# Mutating a nanobody against 4-oxalocrotonate tautomerase

The target is 4-oxalocrotonate tautomerase, with this sequence: MPIIQVKFATPAPVAPAPKAIAETVVRLTAEILRKRPDLTAVTIDEVPATHWFVAGPSLAEQGKASFFLDIKIVDGTNTKDEKAAYVAAIFAAMADLLGDLHPESYVYVHDVRAEAYGFGGRTQEHRYIAGRLSQAA

The starting binder is this nanobody (VHH): QVQLQESGGGLVQAGGSLRLSCAGSGRSLSEFMVAWFRQAPGKEREFVSSILRVGDITVYRDSVKGRFTIARDNAANAVYLQMNSLKPEDTAVYYCAARSSNSLKYYWGQGTQVTVSS

Computed backbone of the complex, before any changes:
């Protein structure tokens, strides 16, 4: 049940539609991290390329695009191999969407304790325990 | 450099179908994200659909989802847009565009006219 934050910048005159980014990210999150699309939330912010700096100069000065993606998942639900595959796939897909990515474009996968993460007013630990109790036989 | 040529446009009755083709030359379209855009008279050019290089992931604008299908044929060096259940609102010049992951620049075709009569 991840929440995903994407920020991106491009000096190109036409940026990808936010929905194109969101649908791509949701699909890769489902295929690689095995998270349900109907329980995945994505927010997308475009940052002006004049306000995104890497190694000194702005992306506008470099003529490059960049992004960072921050995903929060419940700890212990994905392996390091799945995370590595996700990092690689997101970078490649964002290169398709944005073009000419700066290599310092970041994907952060945050393992969060189930008692410290929740949606709909309940922790993920609560939802896990409630699900186990409903299946108790 | 890649050159793009659209074909398959024309006049069709509402509810009908058309298949647009985007033929690539100079380079393989497998190296590119390929997109369709459209522009109606007096309106800005708008995104319709794309197919990514990565996993052939497809993306659609909401108003065409379920009616249009984008597909890649690397053997033919082409990308197609199958347009079903056409509406008068789909009337526009349709443009094929390609971009490599190494560029911010789109390569554009000349466009093909699609006219949907009521």
């Amino acid at each position: 049940m991840p929440i995903i934050q994407v920020k991106f910048a491009t000096p190109a005159p036409v940026a990808p539609a936010p929905k194109a980014i969101a649908e791509t990210v949701v699909r890769l999150t489902a295929e690689i991290l095995r998270k349900r699309p109907d329980l995945t939330a994505v927010t997308i912010d475009e940052v002006p390329a004049t306000h995104w700096f890497v190694a000194g100069p702005s992306l506008a000065e470099q003529g490059k695009a960049s992004f960072f993606l921050d995903i929060k998942i419940v700890d212990g639900t994905n392996t390091k191999d799945e995370k590595a595959a996700y990092v690689a796939a997101i970078f490649a897909a964002m290169a398709d969407l944005l073009g000419d990515l700066h290599p310092e474009s970041y994907v952060y996968v945050h393992d969060v304790r189930a008692e410290a993460y929740g949606f709909g007013g309940r922790t993920q630990e609560h939802r896990y325990i409630a699900g186990r109790l409903s299946q108790a036989a | 450099q890649v050159q793009l040529q659209e074909s398959g446009g024309g006049l069709v009755q509402a509810g009908g179908s058309l298949r647009l083709s985007c033929a690539g030359s100079g380079r393989s379209l497998s190296e590119f994200m390929v997109a369709w855009f459209r522009q109606a008279p007096g309106k800005e050019r708008e995104f319709v659909s794309s197919i990514l290089r990565v996993g052939d992931i497809t993306v659609y604008r909401d108003s065409v989802k379920g009616r249009f299908t984008i597909a890649r044929d690397n053997a033919a060096n082409a990308v197609y847009l199958q347009m079903n259940s056409l509406k008068p609102e789909d009337t526009a010049v349709y443009y094929c565009a390609a971009r490599s992951s190494n560029s911010l620049k789109y390569y554009w075709g000349q466009g093909t006219q699609v006219t949907v009569s009521s």

The site has a helical part, spanning target residues K19 to E31 and A89 to L98, and a loop part made of T10 to A12, G63 to A65, G99 and D100. In the starting design, the nanobody's CDR2 lies against the helices, with M33 of CDR1 and framework residues D62 and K65 also making contact. CDR3 reaches from the end of the later helix into the loops.

All structures and outcomes here come from model predictions, and none is a laboratory measurement. Numbering is sequential along each chain, with no antibody scheme applied. Each variant makes one mutation in the running best and is compared with it.

## R99Y

R99Y, in CDR3, is predicted to weaken binding by a large margin. The binder's R99 hydrogen-bonds to the backbone of target D96 and L97 and rests against L98 and G99. With tyrosine there, the complex has no reliable modelled pose.

The end of a helix exposes backbone carbonyls, which suit arginine's flexible, positively charged hydrogen-bond donor. A stiff aromatic ring probably cannot serve them in the same way. The starting design remains the running best.

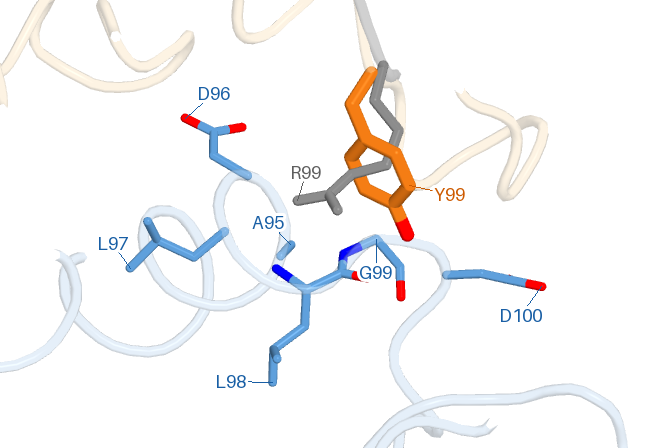
R99Y laid onto the earlier design's pose near target A95 to D100, with the old side chain in gray, the new one in orange and target residues in blue. Throughout, dashed lines are the polar contacts of just the one model drawn; a bond that most other predictions lack is treated as absent in the text.

## D56N

D56N, in CDR2, is predicted to be harmless, with no real gain either. The binder's D56 only grazes target R27, and asparagine does the same. Removing a negative charge near an arginine could matter, but this contact seems too marginal for that. D56 stays.

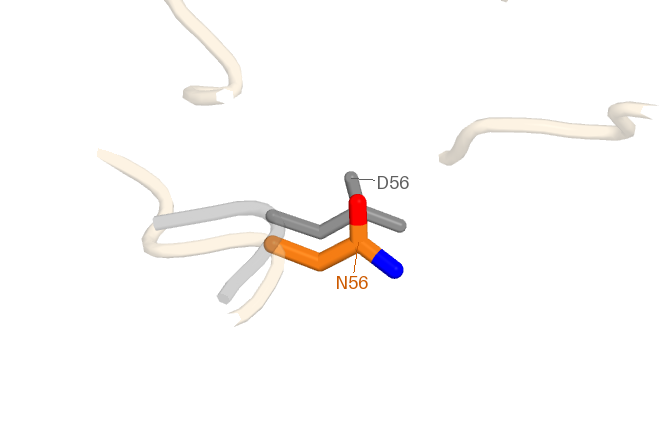
D56N in close-up, with no target residue near enough to be drawn.

## M33V

With M33V, in CDR1, predicted affinity increases. Methionine and valine both sit against target D96, and the only contact change is that the binder's R99 stops packing on target L98.

The contacts therefore don't explain the gain. One possibility is that a compact, branched side chain supports the neighbouring loops better than a long, flexible one. This variant becomes the running best.

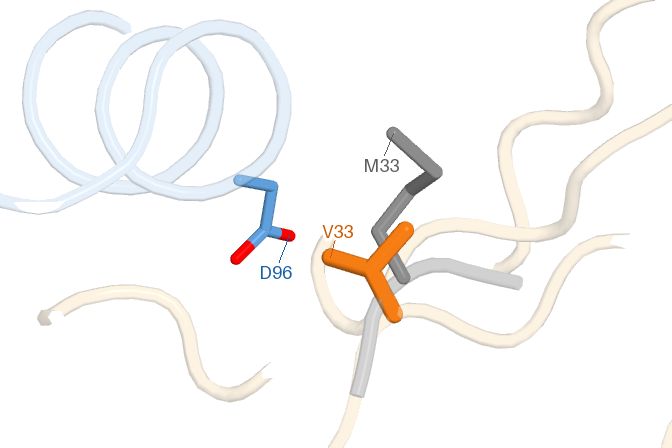
M33V beside target D96.

## L52K

L52K, in CDR2, is predicted to be very harmful. The binder's L52 packs against target D96 and L97, whereas the lysine variant cannot be placed on the target with confidence.

Lysine might look like a good partner for D96. However, leucine's role here appears to be filling a close-fitting space, where a charged amine would be costly to shield from water. L52 is kept.

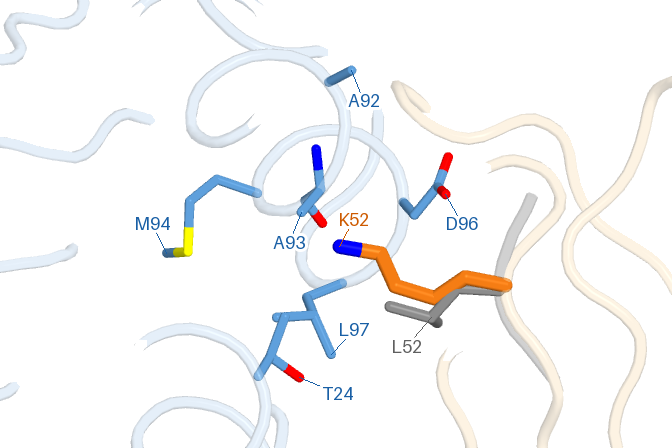
L52K laid onto the earlier design's pose, among target T24, A92, A93, M94, D96 and L97.

## L104R

The CDR3 mutation L104R is predicted to strengthen binding. Leucine lies against target P11, A12, G99 and D100. Arginine keeps P11 and G99, exchanges the other contacts for L98, and adds hydrogen bonds to the backbone of target G63 and G99.

These loops offer backbone oxygens beside nonpolar surface. Arginine plausibly uses both, packing with its stem and donating hydrogen bonds with its tip. R104 joins V33 in the running best.

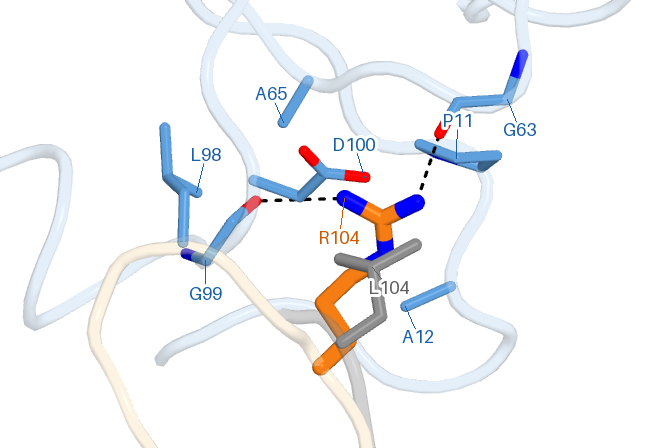
L104R among target P11, A12, G63, A65, L98, G99 and D100.

## L52P

The L52P variant is far inferior by the score. In place of the CDR2 leucine's packing on target D96 and L97, there is no trustworthy pose to inspect.

Proline is nonpolar, but it has little reach and restricts the backbone, so it could distort the loop. Together with L52K, this suggests that the position needs leucine's shape as well as its hydrophobicity. The running best is unchanged.

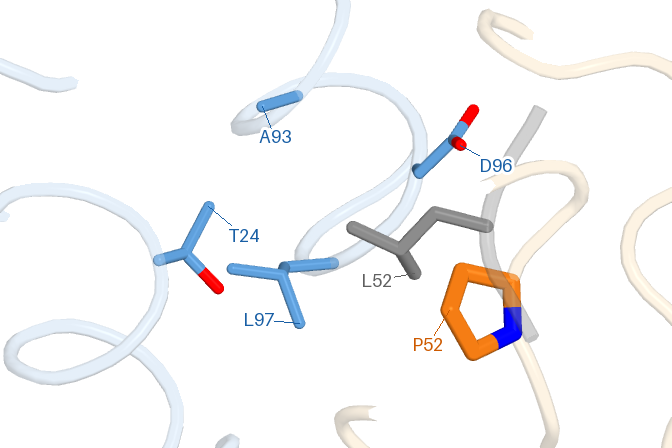
L52P with target T24, A93, D96 and L97.

## G55L

G55L, also in CDR2, is predicted to be helpful. The binder's glycine makes a backbone hydrogen bond to target R27. Leucine preserves that bond and adds packing against target L28 and E31.

Replacing a loop glycine can strain the backbone, but this loop seems to tolerate it. The likely benefit is covering nonpolar helix surface, including the carbon stem of E31. The running best now carries V33, L55 and R104.

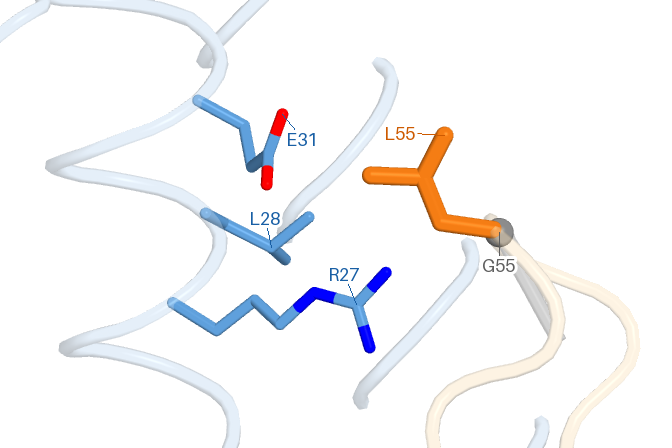
G55L next to target R27, L28 and E31.

## R104L

Predicted affinity decreases with R104L, which restores the original CDR3 residue. Leucine touches target P11, G99 and D100, but gives up arginine's contact with L98 and its hydrogen bonds to the G63 and G99 backbone.

This agrees with L104R and shows that the predicted preference for arginine holds with L55 present. R104 stays.

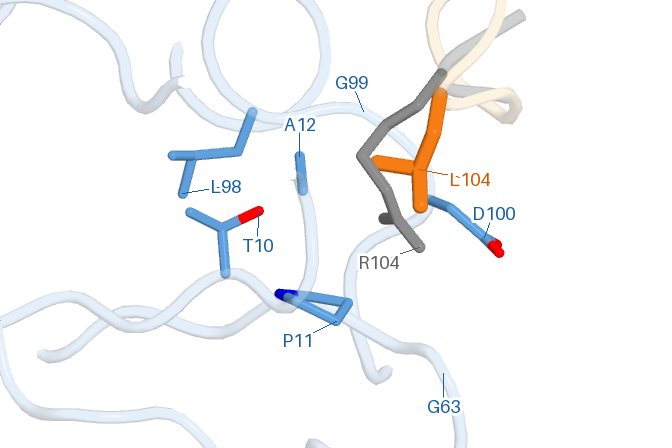
R104L among target T10, P11, A12, G63, L98, G99 and D100.

## R99S

R99S is predicted to bind much worse. In the running best, this CDR3 arginine hydrogen-bonds to the backbone of target D96, while serine makes no consistent contact with the target.

Serine can donate a hydrogen bond but is probably too short to deliver it. Since the bulky tyrosine also fares badly, the position seems to need arginine's combination of reach, flexibility and charge. R99 is retained.

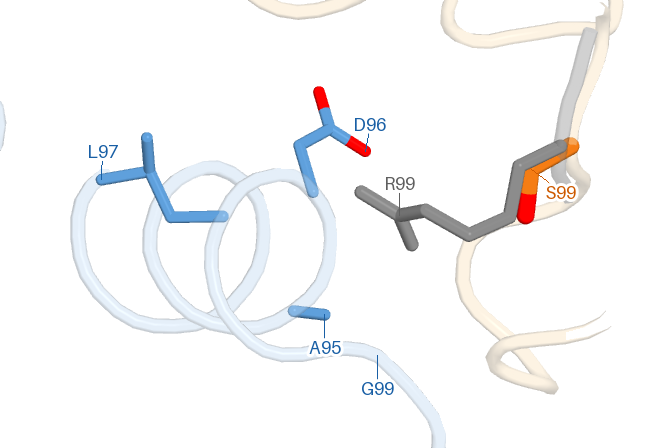
R99S near target A95, D96, L97 and G99.

## S103Y

S103Y, in CDR3, is predicted to weaken binding. Serine and tyrosine both just brush target G99 and D100, so the larger ring adds no real packing.

The binder's R104 does gain a salt bridge to target D100, which leaves the loss unexplained by the contacts. An extra salt bridge does not guarantee a better design, and S103 stays.

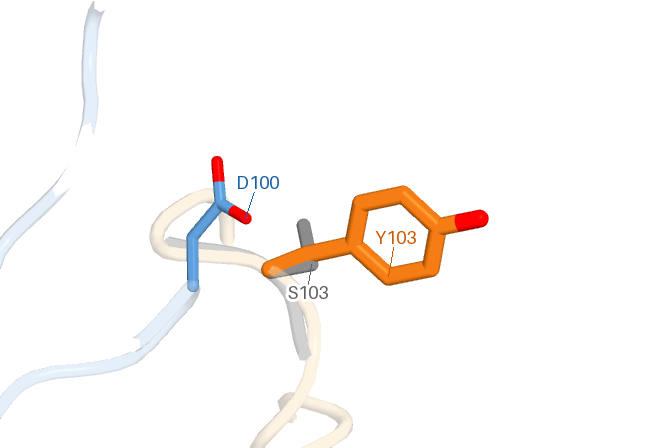
S103Y near target D100.

## R53I

With R53I, in CDR2, predicted affinity decreases sharply. The binder's R53 packs against target D96, forms a salt bridge with it and hydrogen-bonds to it through its own backbone. The isoleucine variant yields no dependable pose.

Isoleucine could in principle keep the backbone bond and some packing, but it cannot pair with a carboxylate. Losing that charge partner is the likeliest cause. The mutation is dropped.

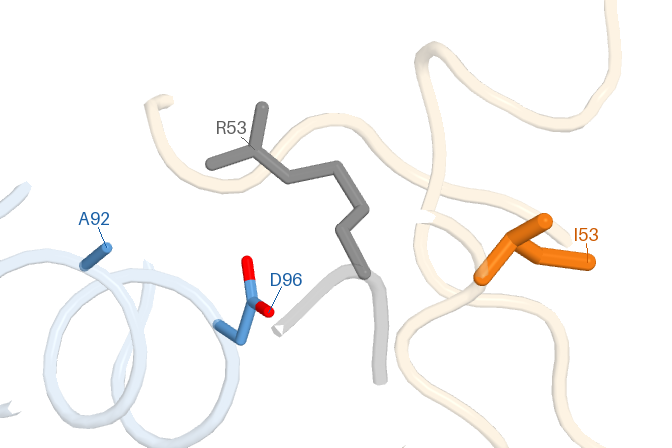
R53I laid onto the earlier design's pose, beside target A92 and D96.

## R104Y

R104Y, in CDR3, is inferior by the score. Tyrosine spreads over target P11, A12, K64, G99 and D100 and hydrogen-bonds to the backbone of G63 and A65. It lacks arginine's packing on L98 and its bond to the G99 backbone.

A broader footprint is evidently not enough. Leucine and tyrosine both miss those same interactions and both lack a positive charge, so either feature could explain the preference for arginine. The running best keeps R104.

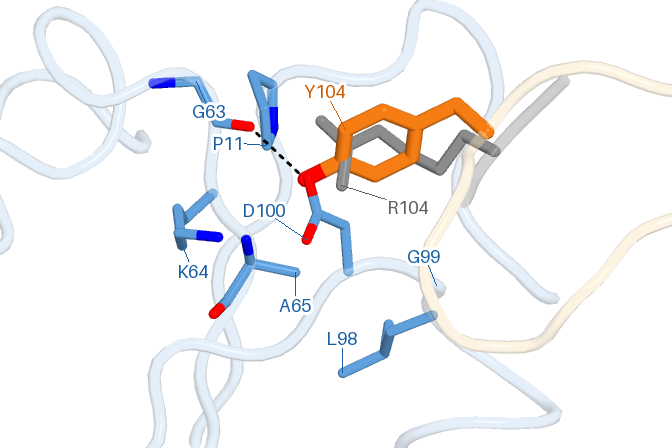
R104Y among target P11, G63, K64, A65, L98, G99 and D100.

## S100R

S100R, in CDR3, leaves predicted affinity essentially unchanged. Neither serine nor arginine at this binder position holds a contact with the target. Elsewhere, the binder's L55 loses its packing on target E31, at no evident cost.

Adding positive charge to CDR3 seems to achieve little when the side chain has no partner. S100 is kept.

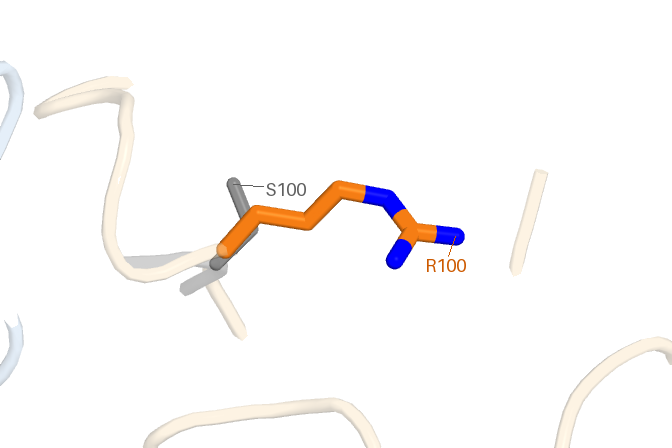
S100R in close-up, with no target residue within drawing range.

## L55D

The CDR2 mutation L55D is predicted to be harmful. The backbone hydrogen bond to target R27 survives, but the packing on L28 and E31 disappears, and the new carboxylate sits close to the negative charge of E31.

Lost packing and repulsion probably both contribute. Like glycine, aspartate leaves uncovered the patch that leucine reaches, so L55 remains.

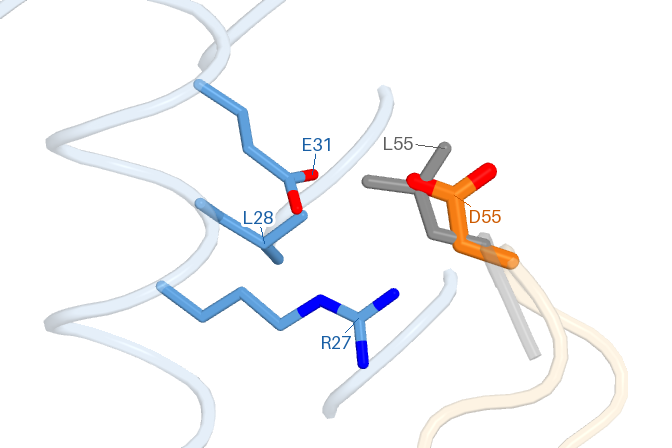
L55D next to target R27, L28 and E31.

## V33A

V33A, in CDR1, is predicted to bind far worse. Alanine still touches target D96 as valine does, but the binder's R104 loses its hydrogen bond to the target G99 backbone.

That change alone hardly explains so large a drop. With valine ahead of both the longer methionine and the smaller alanine, a reasonable inference is that this position needs an intermediate size to brace the binding loops. V33 is retained.

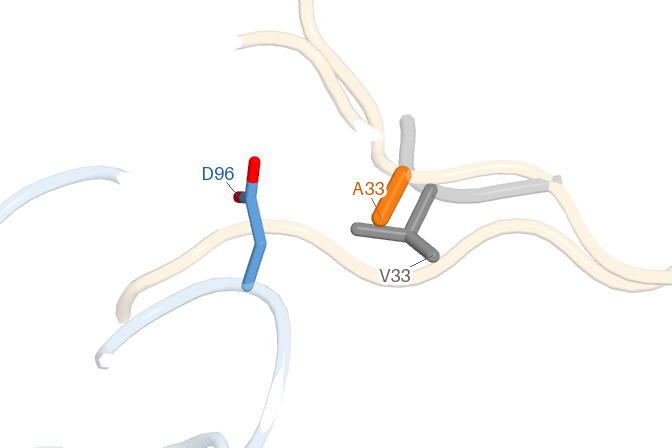
V33A beside target D96.

## R53Y

R53Y is predicted to be severely harmful. The CDR2 arginine's salt bridge, packing and backbone hydrogen bond with target D96 give way to a complex with no convincing pose.

Tyrosine offers bulk and a hydrogen-bond donor, yet it falls far short, just as isoleucine does. Both are uncharged, which supports the idea that D96 needs a positive partner here. R53 stays.

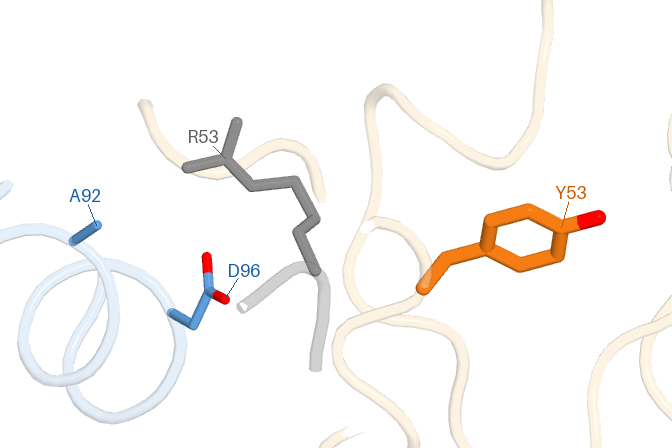
R53Y laid onto the earlier design's pose, with target A92 and D96.

## S28A

S28A, in CDR1, is about level with the running best by the score. Neither the binder's serine nor the alanine makes lasting contact with the target, so the hydroxyl appears to contribute little. The mutation is not carried forward.

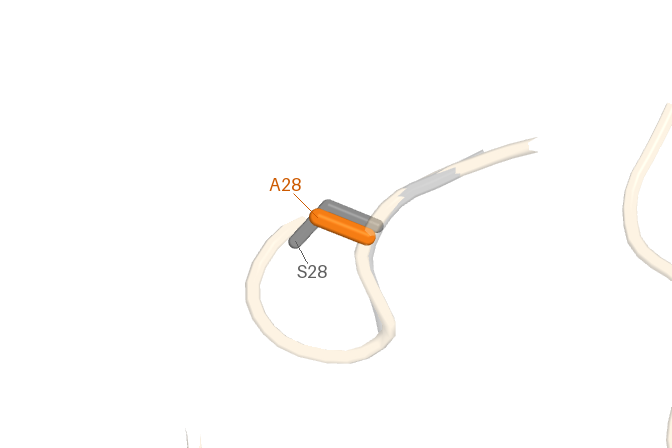
S28A in close-up, with no target residue close enough to appear.

## The final design

The overall best design carries M33V, G55L and L104R. It is predicted to bind far better than the starting nanobody, and its interface is modelled with confidence.

Its sequence is: QVQLQESGGGLVQAGGSLRLSCAGSGRSLSEFVVAWFRQAPGKEREFVSSILRVLDITVYRDSVKGRFTIARDNAANAVYLQMNSLKPEDTAVYYCAARSSNSRKYYWGQGTQVTVSS

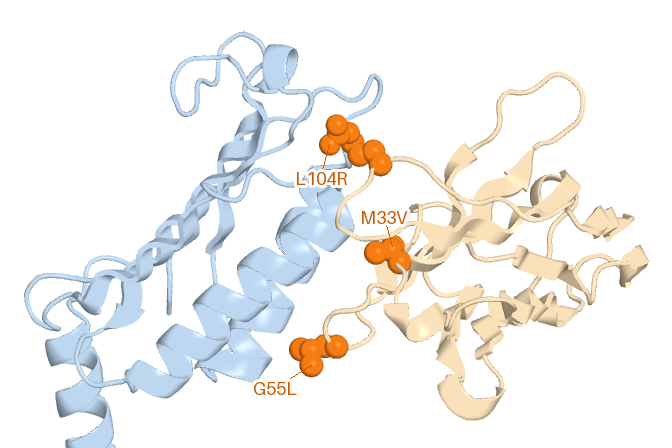
The whole final complex, with the target in pale blue, the binder in pale orange and the side chains that differ from the start as orange spheres.

## What this target wants from a binder

The predictions favor an interface built around target D96. Binder R53 pairs with its charge, R99 hydrogen-bonds to its backbone, and L52 and V33 pack against it. The favored side chains are arginine at 53 and 99, leucine at 52 and a compact valine at 33.

On either side of that centre, the predictions favor leucine at binder position 55, against target L28 and E31, and arginine at 104, where it can pack on P11 and L98 and bond to the loop backbone. Binder V54, I57, V59 and S101 add further contacts, and D62 and K65 form salt bridges with target K19 and E23. These positions are never varied, so their preferences are unknown.

The predictions argue against uncharged replacements for the three interface arginines, lysine or proline at binder position 52, alanine at 33, tyrosine at 103 and a negative charge facing target E31. The mutations tried at binder positions 28, 56 and 100, which have little or no target contact, make no appreciable predicted difference.